Scientist: This site, on a ubiquitin-like domain-containing protein from Oryzias, mixes greasy leucines and prolines with charged side chains and exposed loop backbone. How does a 72-residue minibinder cover the grease without stranding polar groups?

Target: MVAQGDVVVPLRPSGIIHRPVVQVKVKSYDGLELPVDLAESEDDMKRLTLQQLKEKIERLPGNPAQMTTETTLTYGGKRLDSNSKTLGEYGLKPKALIQMVVTVHGG

Starting binder: SSPAEERRIRNVSHRFIRKAYSASEYETFDYIDRMSRSDLRLLLKRMERDPNMRKGKFLNYYLYVKFRLGIQ

In silico complex, binder last:
């Protein structure tokens, strides 16, 4: 492997920095589960909108689906279908498993 | 591509993606070094389909896969 160049690891700050990350998991329709970092606190996570969640999922490396009108998210068997509602209004909790579902158009 | 080839692409890609999210960068480069050329070609097909795998923290993995295959 070719060296990636010199990397200098910065000294740890003199204080302890607490940086919690609230995650959920997204399961794609091809079976891959990917972690999604949402916020630094549960309160901040609850204030995110569904649209913001979709944007985070869309940028996730390895996610096979683009967030389109053909793709919906479900949680607890229920569709998440109002982009302006918050994750708190949907009752999402840390470590939730969110599923991606593709709508099949008739043929 | 055939259904059998798509299954192989998916299987190789899922193993790599799980490794990349769970392991250090160094360990992930070691994983790429252990992949067969056949598996690397399948992984590359997946990476070419996903712009998110060709930027950010995955960019160096993508460039290294191409390097292993002799592709610019």
């Amino acid at each position: 492997m070719v060296a990636q160049g010199d990397v200098v690891v910065p000294l740890r700050p003199s204080g302890i920095i607490h940086r919690p990350v609230v995650q959920v998991k997204v399961k794609s329709y091809d079976g891959l589960e990917l972690p999604v970092d949402l916020a630094e606190s549960e309160d901040d996570m609850k204030r995110l909108t569904l649209q913001q969640l979709k944007e985070k999922i869309e940028r996730l490396p390895g996610n096979p689906a683009q967030m389109t009108t053909e793709t919906t998210l479900t949680y607890g068997g229920k569709r998440l279908d109002s982009n302006s509602k918050t994750l708190g209004e949907y009752g999402l909790k840390p470590k939730a498993l969110i599923q991606m579902v593709v709508t099949v158009h008739g043929g | 591509s055939s259904p059998a080839e798509e299954r192989r692409i998916r299987n190789v890609s899922h193993r790599f993606i799980r490794k990349a999210y769970s392991a250090s960068e160094y360990e992930t480069f070691d994983y790429i070094d252990r992949m067969s050329r056949s598996d690397l070609r399948l992984l590359l097909k997946r990476m070419e389909r996903d712009p998110n795998m060709r930027k950010g923290k995955f960019l160096n993995y993508y460039l290294y896969v191409k390097f292993r295959l002799g592709i610019q």

Colleague: Every structure and outcome here is computed, not measured. The binder's first helix lies against the target's Asp30, Leu32, Leu34 and Pro35, while the loop after helix 3 meets the target's Glu58 through Gly62. Each variant is made from, and compared with, the best design so far, the incumbent.

Scientist: I need a binder at least as good as the incumbent. Does H14Y, in helix 1, clear that bar?

Colleague: It roughly matches it in prediction, so the incumbent stays. His14 hydrogen-bonds to the target's Asp30 and rests against Leu32; Tyr14 only grazes Asp30. The binder resettles and its Arg18 forms a salt bridge with Asp30, perhaps compensating.

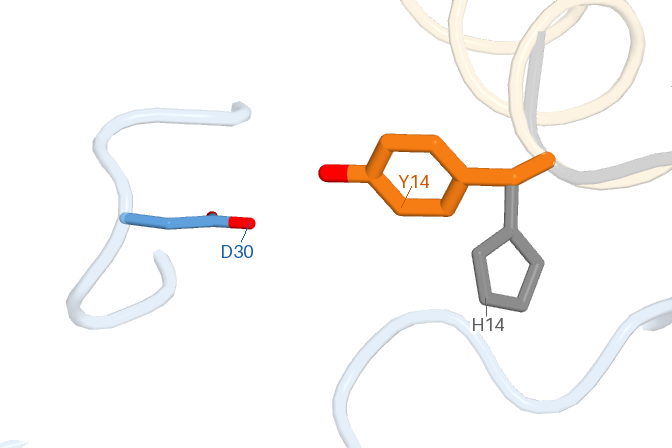
H14Y near the target's Asp30, with the old side chain gray, the new one orange and target residues blue. These views use one predicted model apiece and draw its polar contacts as dashes; some don't hold up in repeat predictions, and the text doesn't count them.

Scientist: Is F29M in helix 2, with N52T in the loop, worth pursuing?

Colleague: No, it is predicted to bind worse. Met29 loses Phe29's contact with the target's Met1. Asn52 hydrogen-bonds to the target's Glu58 backbone and lies along Arg59, Leu60 and Pro61, whereas Thr52 keeps only Pro61. The binder's His14 also loses its hydrogen bond. Either swap could be responsible.

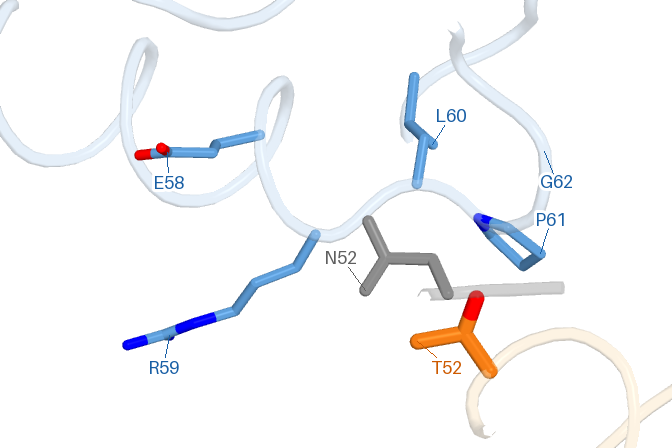
N52T beside the target's Glu58 through Gly62.

Scientist: Is binding diminished with Y26M in helix 2 and D50E in the loop?

Colleague: No, predicted binding is about the same, and the incumbent stays. Met26 gives up Tyr26's contact with the target's Met1. Glu50, longer than aspartate, keeps the hydrogen bond to the target's Gly62 backbone and adds one to Asn63, without evident net gain.

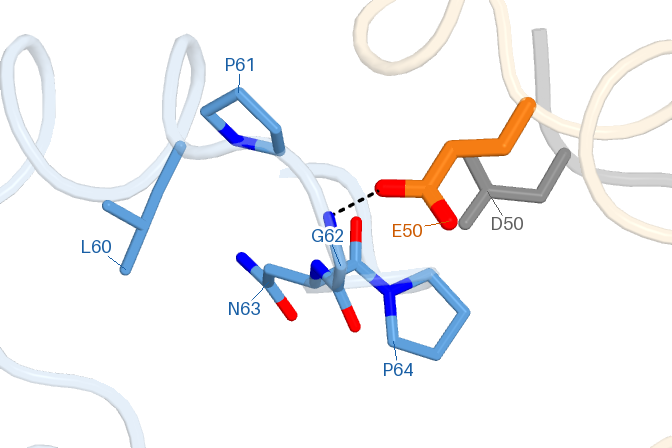
D50E beside the target's Leu60 through Pro64.

Scientist: Is binding worse or better with F67Y, in helix 4?

Colleague: Better, by prediction, and this becomes the incumbent. The swap adds a hydroxyl, but neither ring makes lasting contact with the target, so the contacts don't explain the gain.

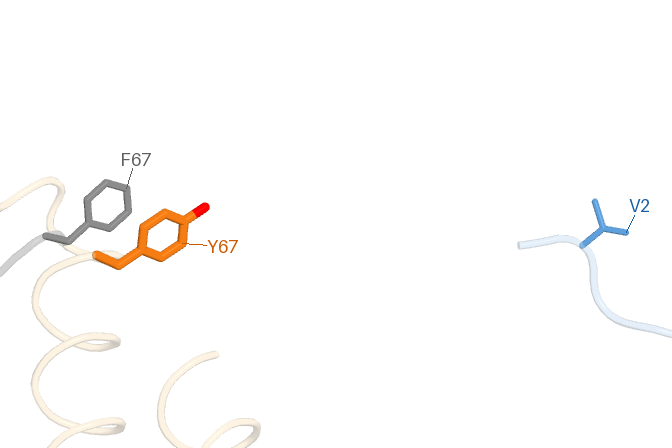
F67Y with the target's Val2.

Scientist: Does I17V with Y21E, both in helix 1, match the incumbent?

Colleague: No, it is predicted to fall far short, with no reliable placement on the target. Ile17 touches the target's Leu32 and Gly62; Tyr21 covers Leu34 and Pro35 and hydrogen-bonds to the Pro61 backbone. Trimming one and charging the other plausibly spoils a greasy patch, though their shares are unknown.

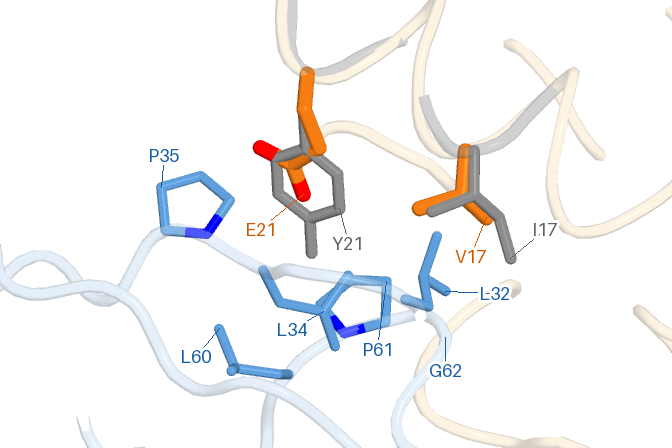
Y21E and I17V, laid onto the earlier pose, near the target's Leu32, Leu34, Pro35 and Pro61.

Scientist: Is K19L in helix 1, with F58W in helix 4, worth pursuing?

Colleague: Yes, it is predicted to bind better, and both swaps carry forward. Position 19 stays off the target. Trp58 meets the target's Pro61 as Phe58 does, and the binder's Tyr21 now leans against that proline too. A broader aromatic face may suit the proline ring, but neither swap is isolated.

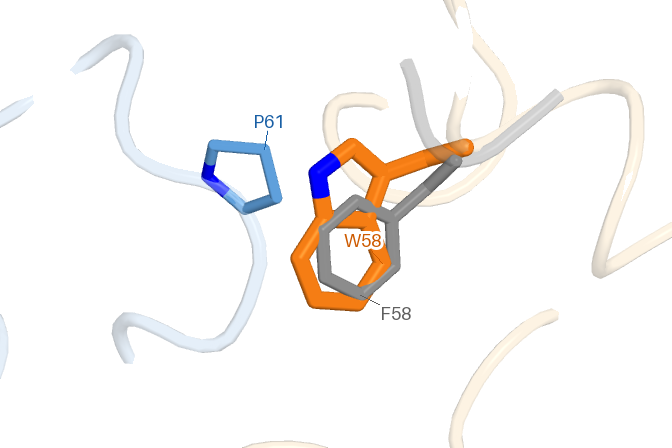
F58W against the target's Pro61.

Scientist: Is binding diminished with E25D in helix 2 plus N52T?

Colleague: Yes, in the prediction it is. Position 25 merely brushes the target either way. Thr52 keeps the target's Pro61 and hydrogen-bonds to the Gly62 backbone, but abandons Glu58, Arg59 and Leu60. The binder's His14 and Ile17 slip off the target's Leu32, and new contacts with Asp30 and Pro64 apparently don't compensate.

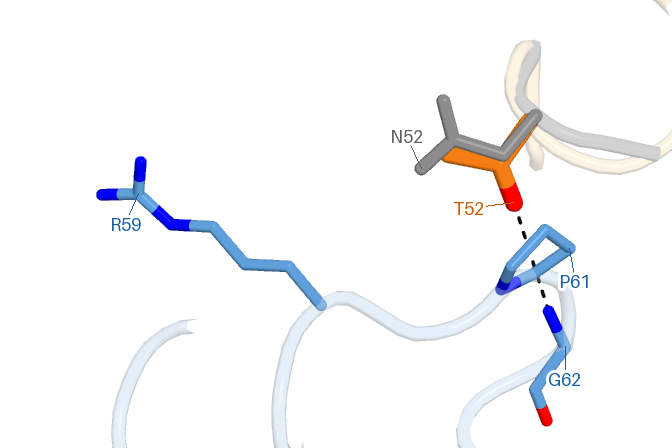
N52T near the target's Arg59, Pro61 and Gly62.

Scientist: Worse or better with E27F in helix 2 and N52S?

Colleague: Far worse in prediction, with no trustworthy complex. Glu27 only skims the target's Arg12, so I suspect Ser52, which may be too short to reproduce Asn52's contacts along the target's loop. The new exposed phenylalanine could also contribute.

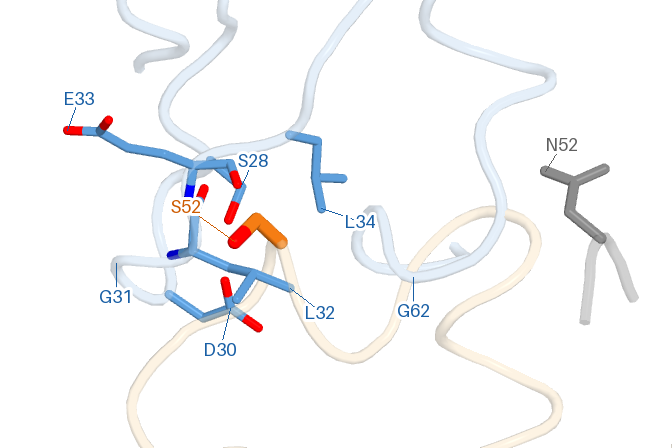
N52S, laid onto the earlier pose, with the target's Ser28, Asp30 through Leu34, and Gly62.

Scientist: Does M53Y in the loop, with W58F, hold level with the incumbent?

Colleague: No, predicted binding falls far below it, and the binder finds no convincing position. Met53 touches the target's Pro61 and Gly62, and Trp58 touches Pro61. Earlier designs accommodate Phe58, so rigid Tyr53 may fit poorly where flexible methionine sits, though both swaps could matter.

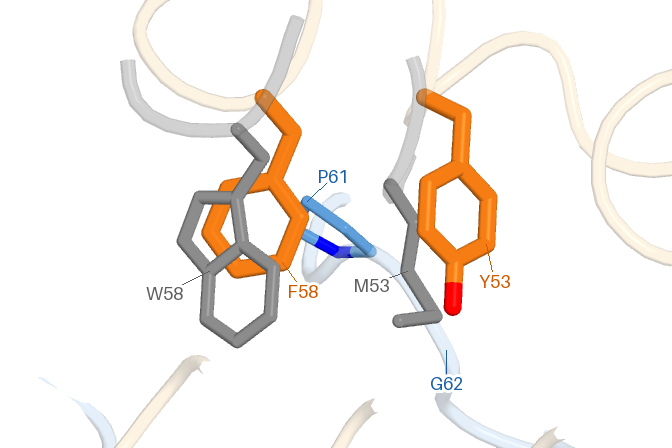
M53Y and W58F near the target's Pro61 and Gly62.

Scientist: Is A23G with I71L, both in loops, worth pursuing?

Colleague: Yes, predicted binding improves, making this the incumbent. Neither position holds the target before or after. The binder adjusts, and its Asn52 gains a hydrogen bond to the target's Leu60 backbone, while its Tyr21 eases off the target's Pro61 and its Met53 off Gly62. Any benefit seems indirect, and neither swap can claim it alone.

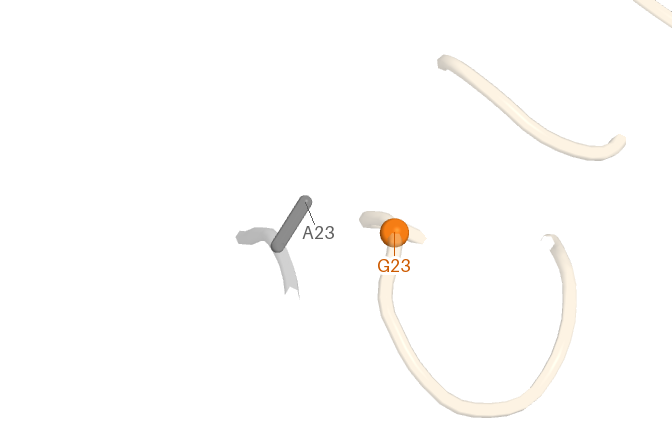
A23G, with no target residue close enough to draw.

Scientist: Is binding diminished with R10K in helix 1 and N52I?

Colleague: Yes, sharply in prediction, leaving no dependable arrangement. Arg10 has only a glancing contact with the target's Asp30, and lysine keeps its charge. Isoleucine's side chain cannot form Asn52's hydrogen bonds to the target's Glu58 and Leu60 backbone, making it the likelier cause.

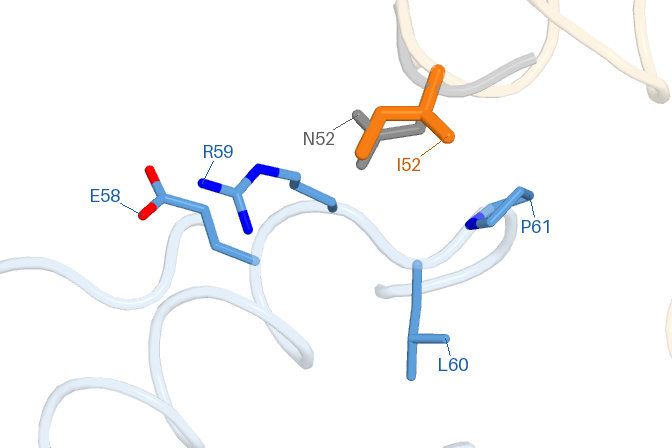
N52I, laid onto the earlier pose, beside the target's Glu58 through Pro61.

Scientist: Is binding worse or better with I17F alone?

Colleague: Far worse, by prediction. Phe17 keeps Ile17's contact with the target's Leu32 and also reaches Pro61 and Gly62. But the binder moves: its His14 loses the hydrogen bond to the target's Asp30, and its Arg18 leaves Leu32. The bulkier ring seems to gain contact at its neighbours' expense.

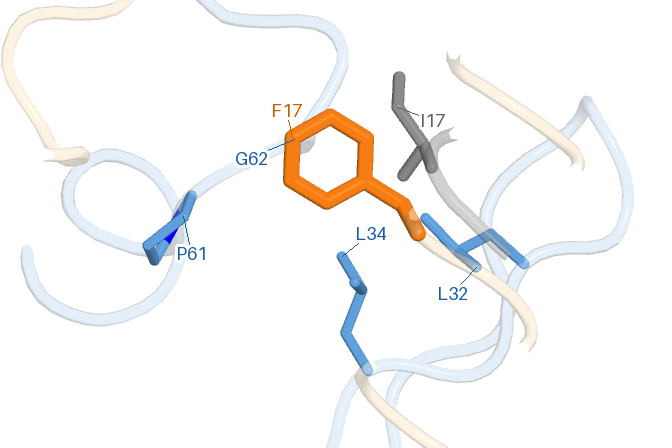
I17F among the target's Leu32, Leu34, Pro61 and Gly62.

Scientist: Does F29M by itself clear the incumbent's bar?

Colleague: It about matches it in prediction, so Phe29 stays. In this design neither side chain keeps hold of the target, though the binder's Tyr21 regains its packing against the target's Pro61. That points to N52T in the earlier pairing, although the background differs.

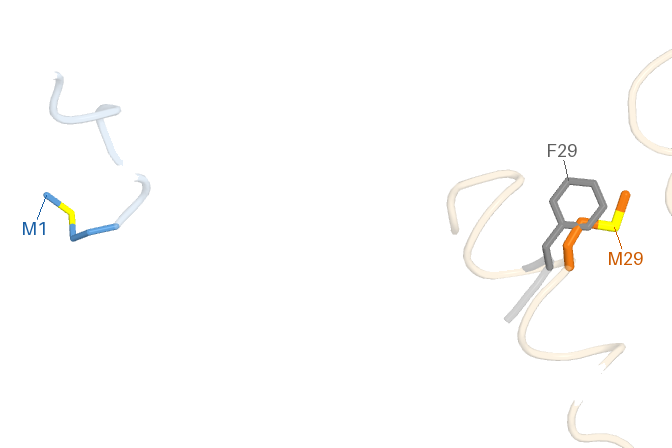
F29M near the target's Met1.

Scientist: Is R10L with N52D worth pursuing?

Colleague: No, it is predicted to bind far worse. Leu10 loses Arg10's faint contact with the target's Asp30. Asp52 forms a salt bridge with the target's Arg59 and keeps Pro61, but the backbone hydrogen bonds vanish, and the binder's His14 leaves the target's Asp30 and Leu32. Aspartate has asparagine's shape without its amide donor, which may matter more than the added charge pair.

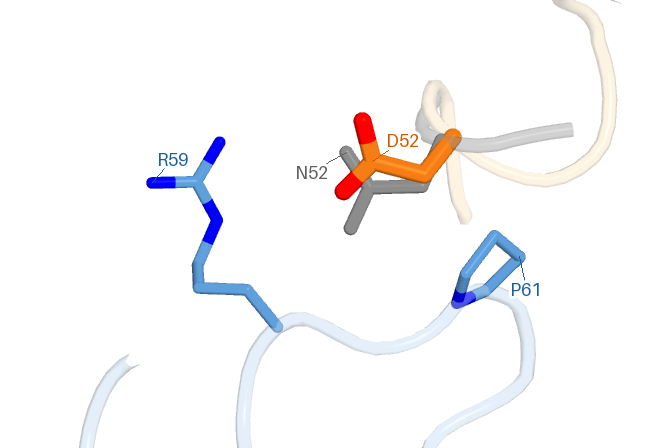
N52D beside the target's Arg59 and Pro61.

Scientist: Is binding diminished with Y21G?

Colleague: Yes, greatly, according to the prediction. Gly21 scarcely reaches the target's Leu34 and Pro35, which Tyr21 covers, and the hydrogen bond to the Pro61 backbone is gone. The binder's His14 and Arg46 lose their hydrogen bonds too. This lone swap suggests tyrosine anchors the interface, though glycine may also loosen the helix.

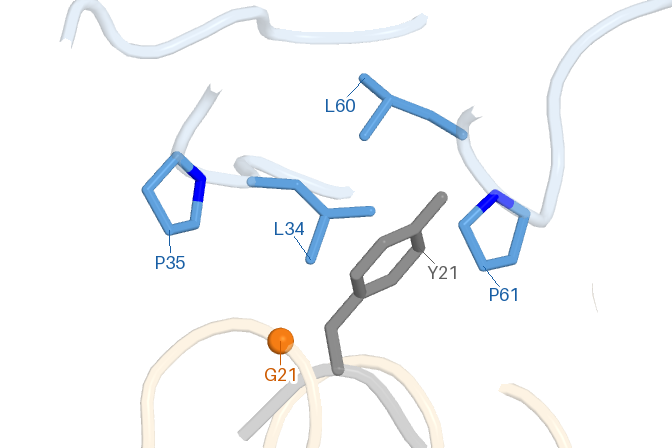
Y21G near the target's Leu34, Pro35, Leu60 and Pro61.

Scientist: Worse or better with R18Y and Y21L, both in helix 1?

Colleague: Far worse in prediction, with no credible docking. Arg18 lies against the target's Leu32, where a rigid ring may fit differently. Leu21 is greasy but lacks tyrosine's reach and hydroxyl. Hydrophobicity alone may not suffice there, though Tyr18 clouds the inference.

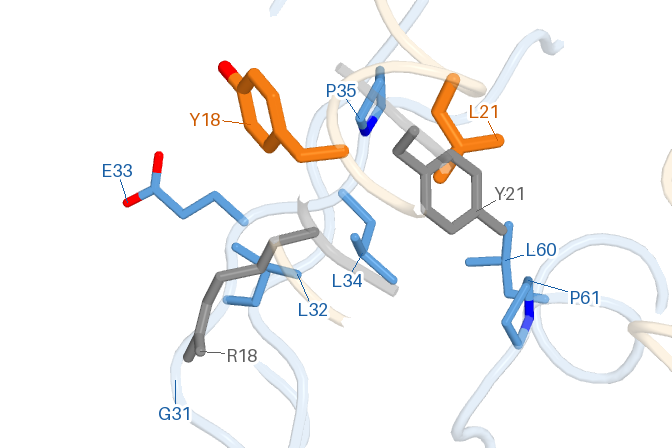
Y21L and R18Y near the target's Gly31 through Pro35, Leu60 and Pro61.

Scientist: Is H14M with N52L at least as good as the incumbent?

Colleague: No, it is predicted to fall far short. Met14 loses His14's hold on the target's Asp30 and Leu32. Leu52 still touches the target's Arg59 and Pro61 but makes no backbone hydrogen bonds. Both swaps trade a polar group for grease, and either could be costly.

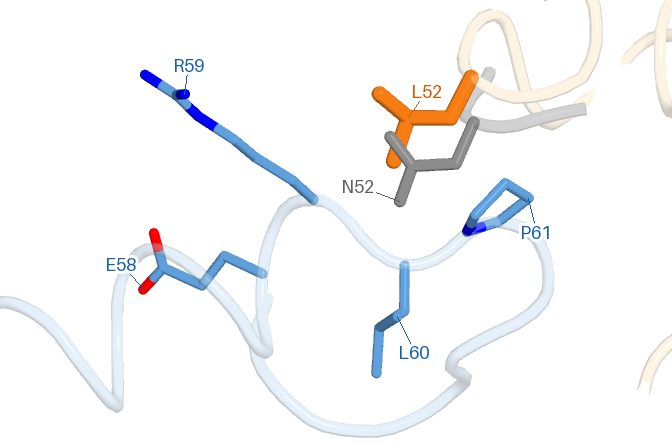
N52L beside the target's Glu58 through Pro61.

Scientist: Is M53N, with Y64E in helix 4, worth pursuing?

Colleague: No, predicted binding is far worse. Shorter, polar Asn53 loses Met53's contact with the target's Pro61. Position 64 stays clear of the target, but replacing a ring with a charge might disturb the binder's fold, so the cause is unresolved.

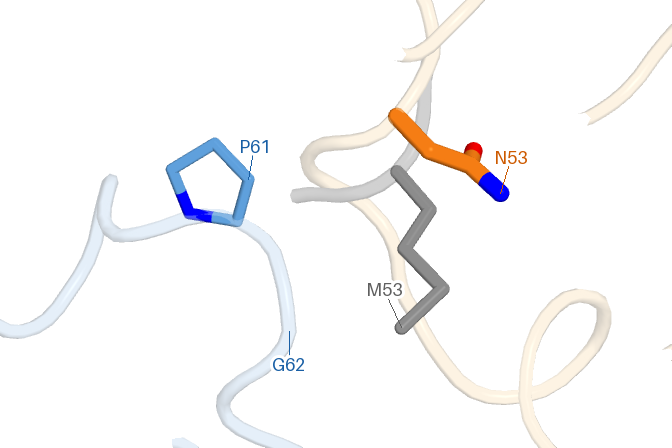
M53N near the target's Pro61 and Gly62.

Scientist: Which design comes out best overall?

Colleague: The one carrying K19L, A23G, F58W, F67Y and I71L. It has a confidently modelled interface and is predicted to bind far better than the start, although among those positions only Trp58 steadily touches the target.

Final binder: SSPAEERRIRNVSHRFIRLAYSGSEYETFDYIDRMSRSDLRLLLKRMERDPNMRKGKWLNYYLYVKYRLGLQ

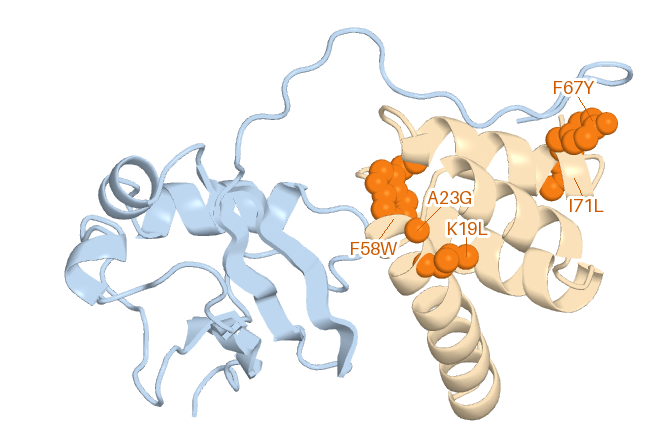
The final complex, with the target pale blue, the binder pale orange and side chains that differ from the start as orange spheres.

Scientist: So what does this target want from a binder?

Colleague: On helix 1, the predictions favor Tyr21, whose ring covers the target's Leu34 and Pro35 while it hydrogen-bonds to the Pro61 backbone. They favor medium-sized, aliphatic Ile17 against the target's Leu32, flanked by Arg18 and by His14, which also bonds to Asp30. Tyrosine is tolerated at 14.

Along the target's loop, they favor a neutral amide, Asn52, bonding to the Glu58 and Leu60 backbone. Every variant replacing it fares worse in prediction, though each carries a second swap. The binder's Arg46 and Asp50 hold the target's Gly62 backbone, with glutamate apparently acceptable at 50, while flexible Met53 and aromatic Trp58 cover the target's Pro61.

The predictions argue against phenylalanine at 17, stripping the ring from 21 and, less certainly, tyrosine or asparagine at 53. They also warn against accepting a new contact or salt bridge that displaces the existing hydrogen bonds.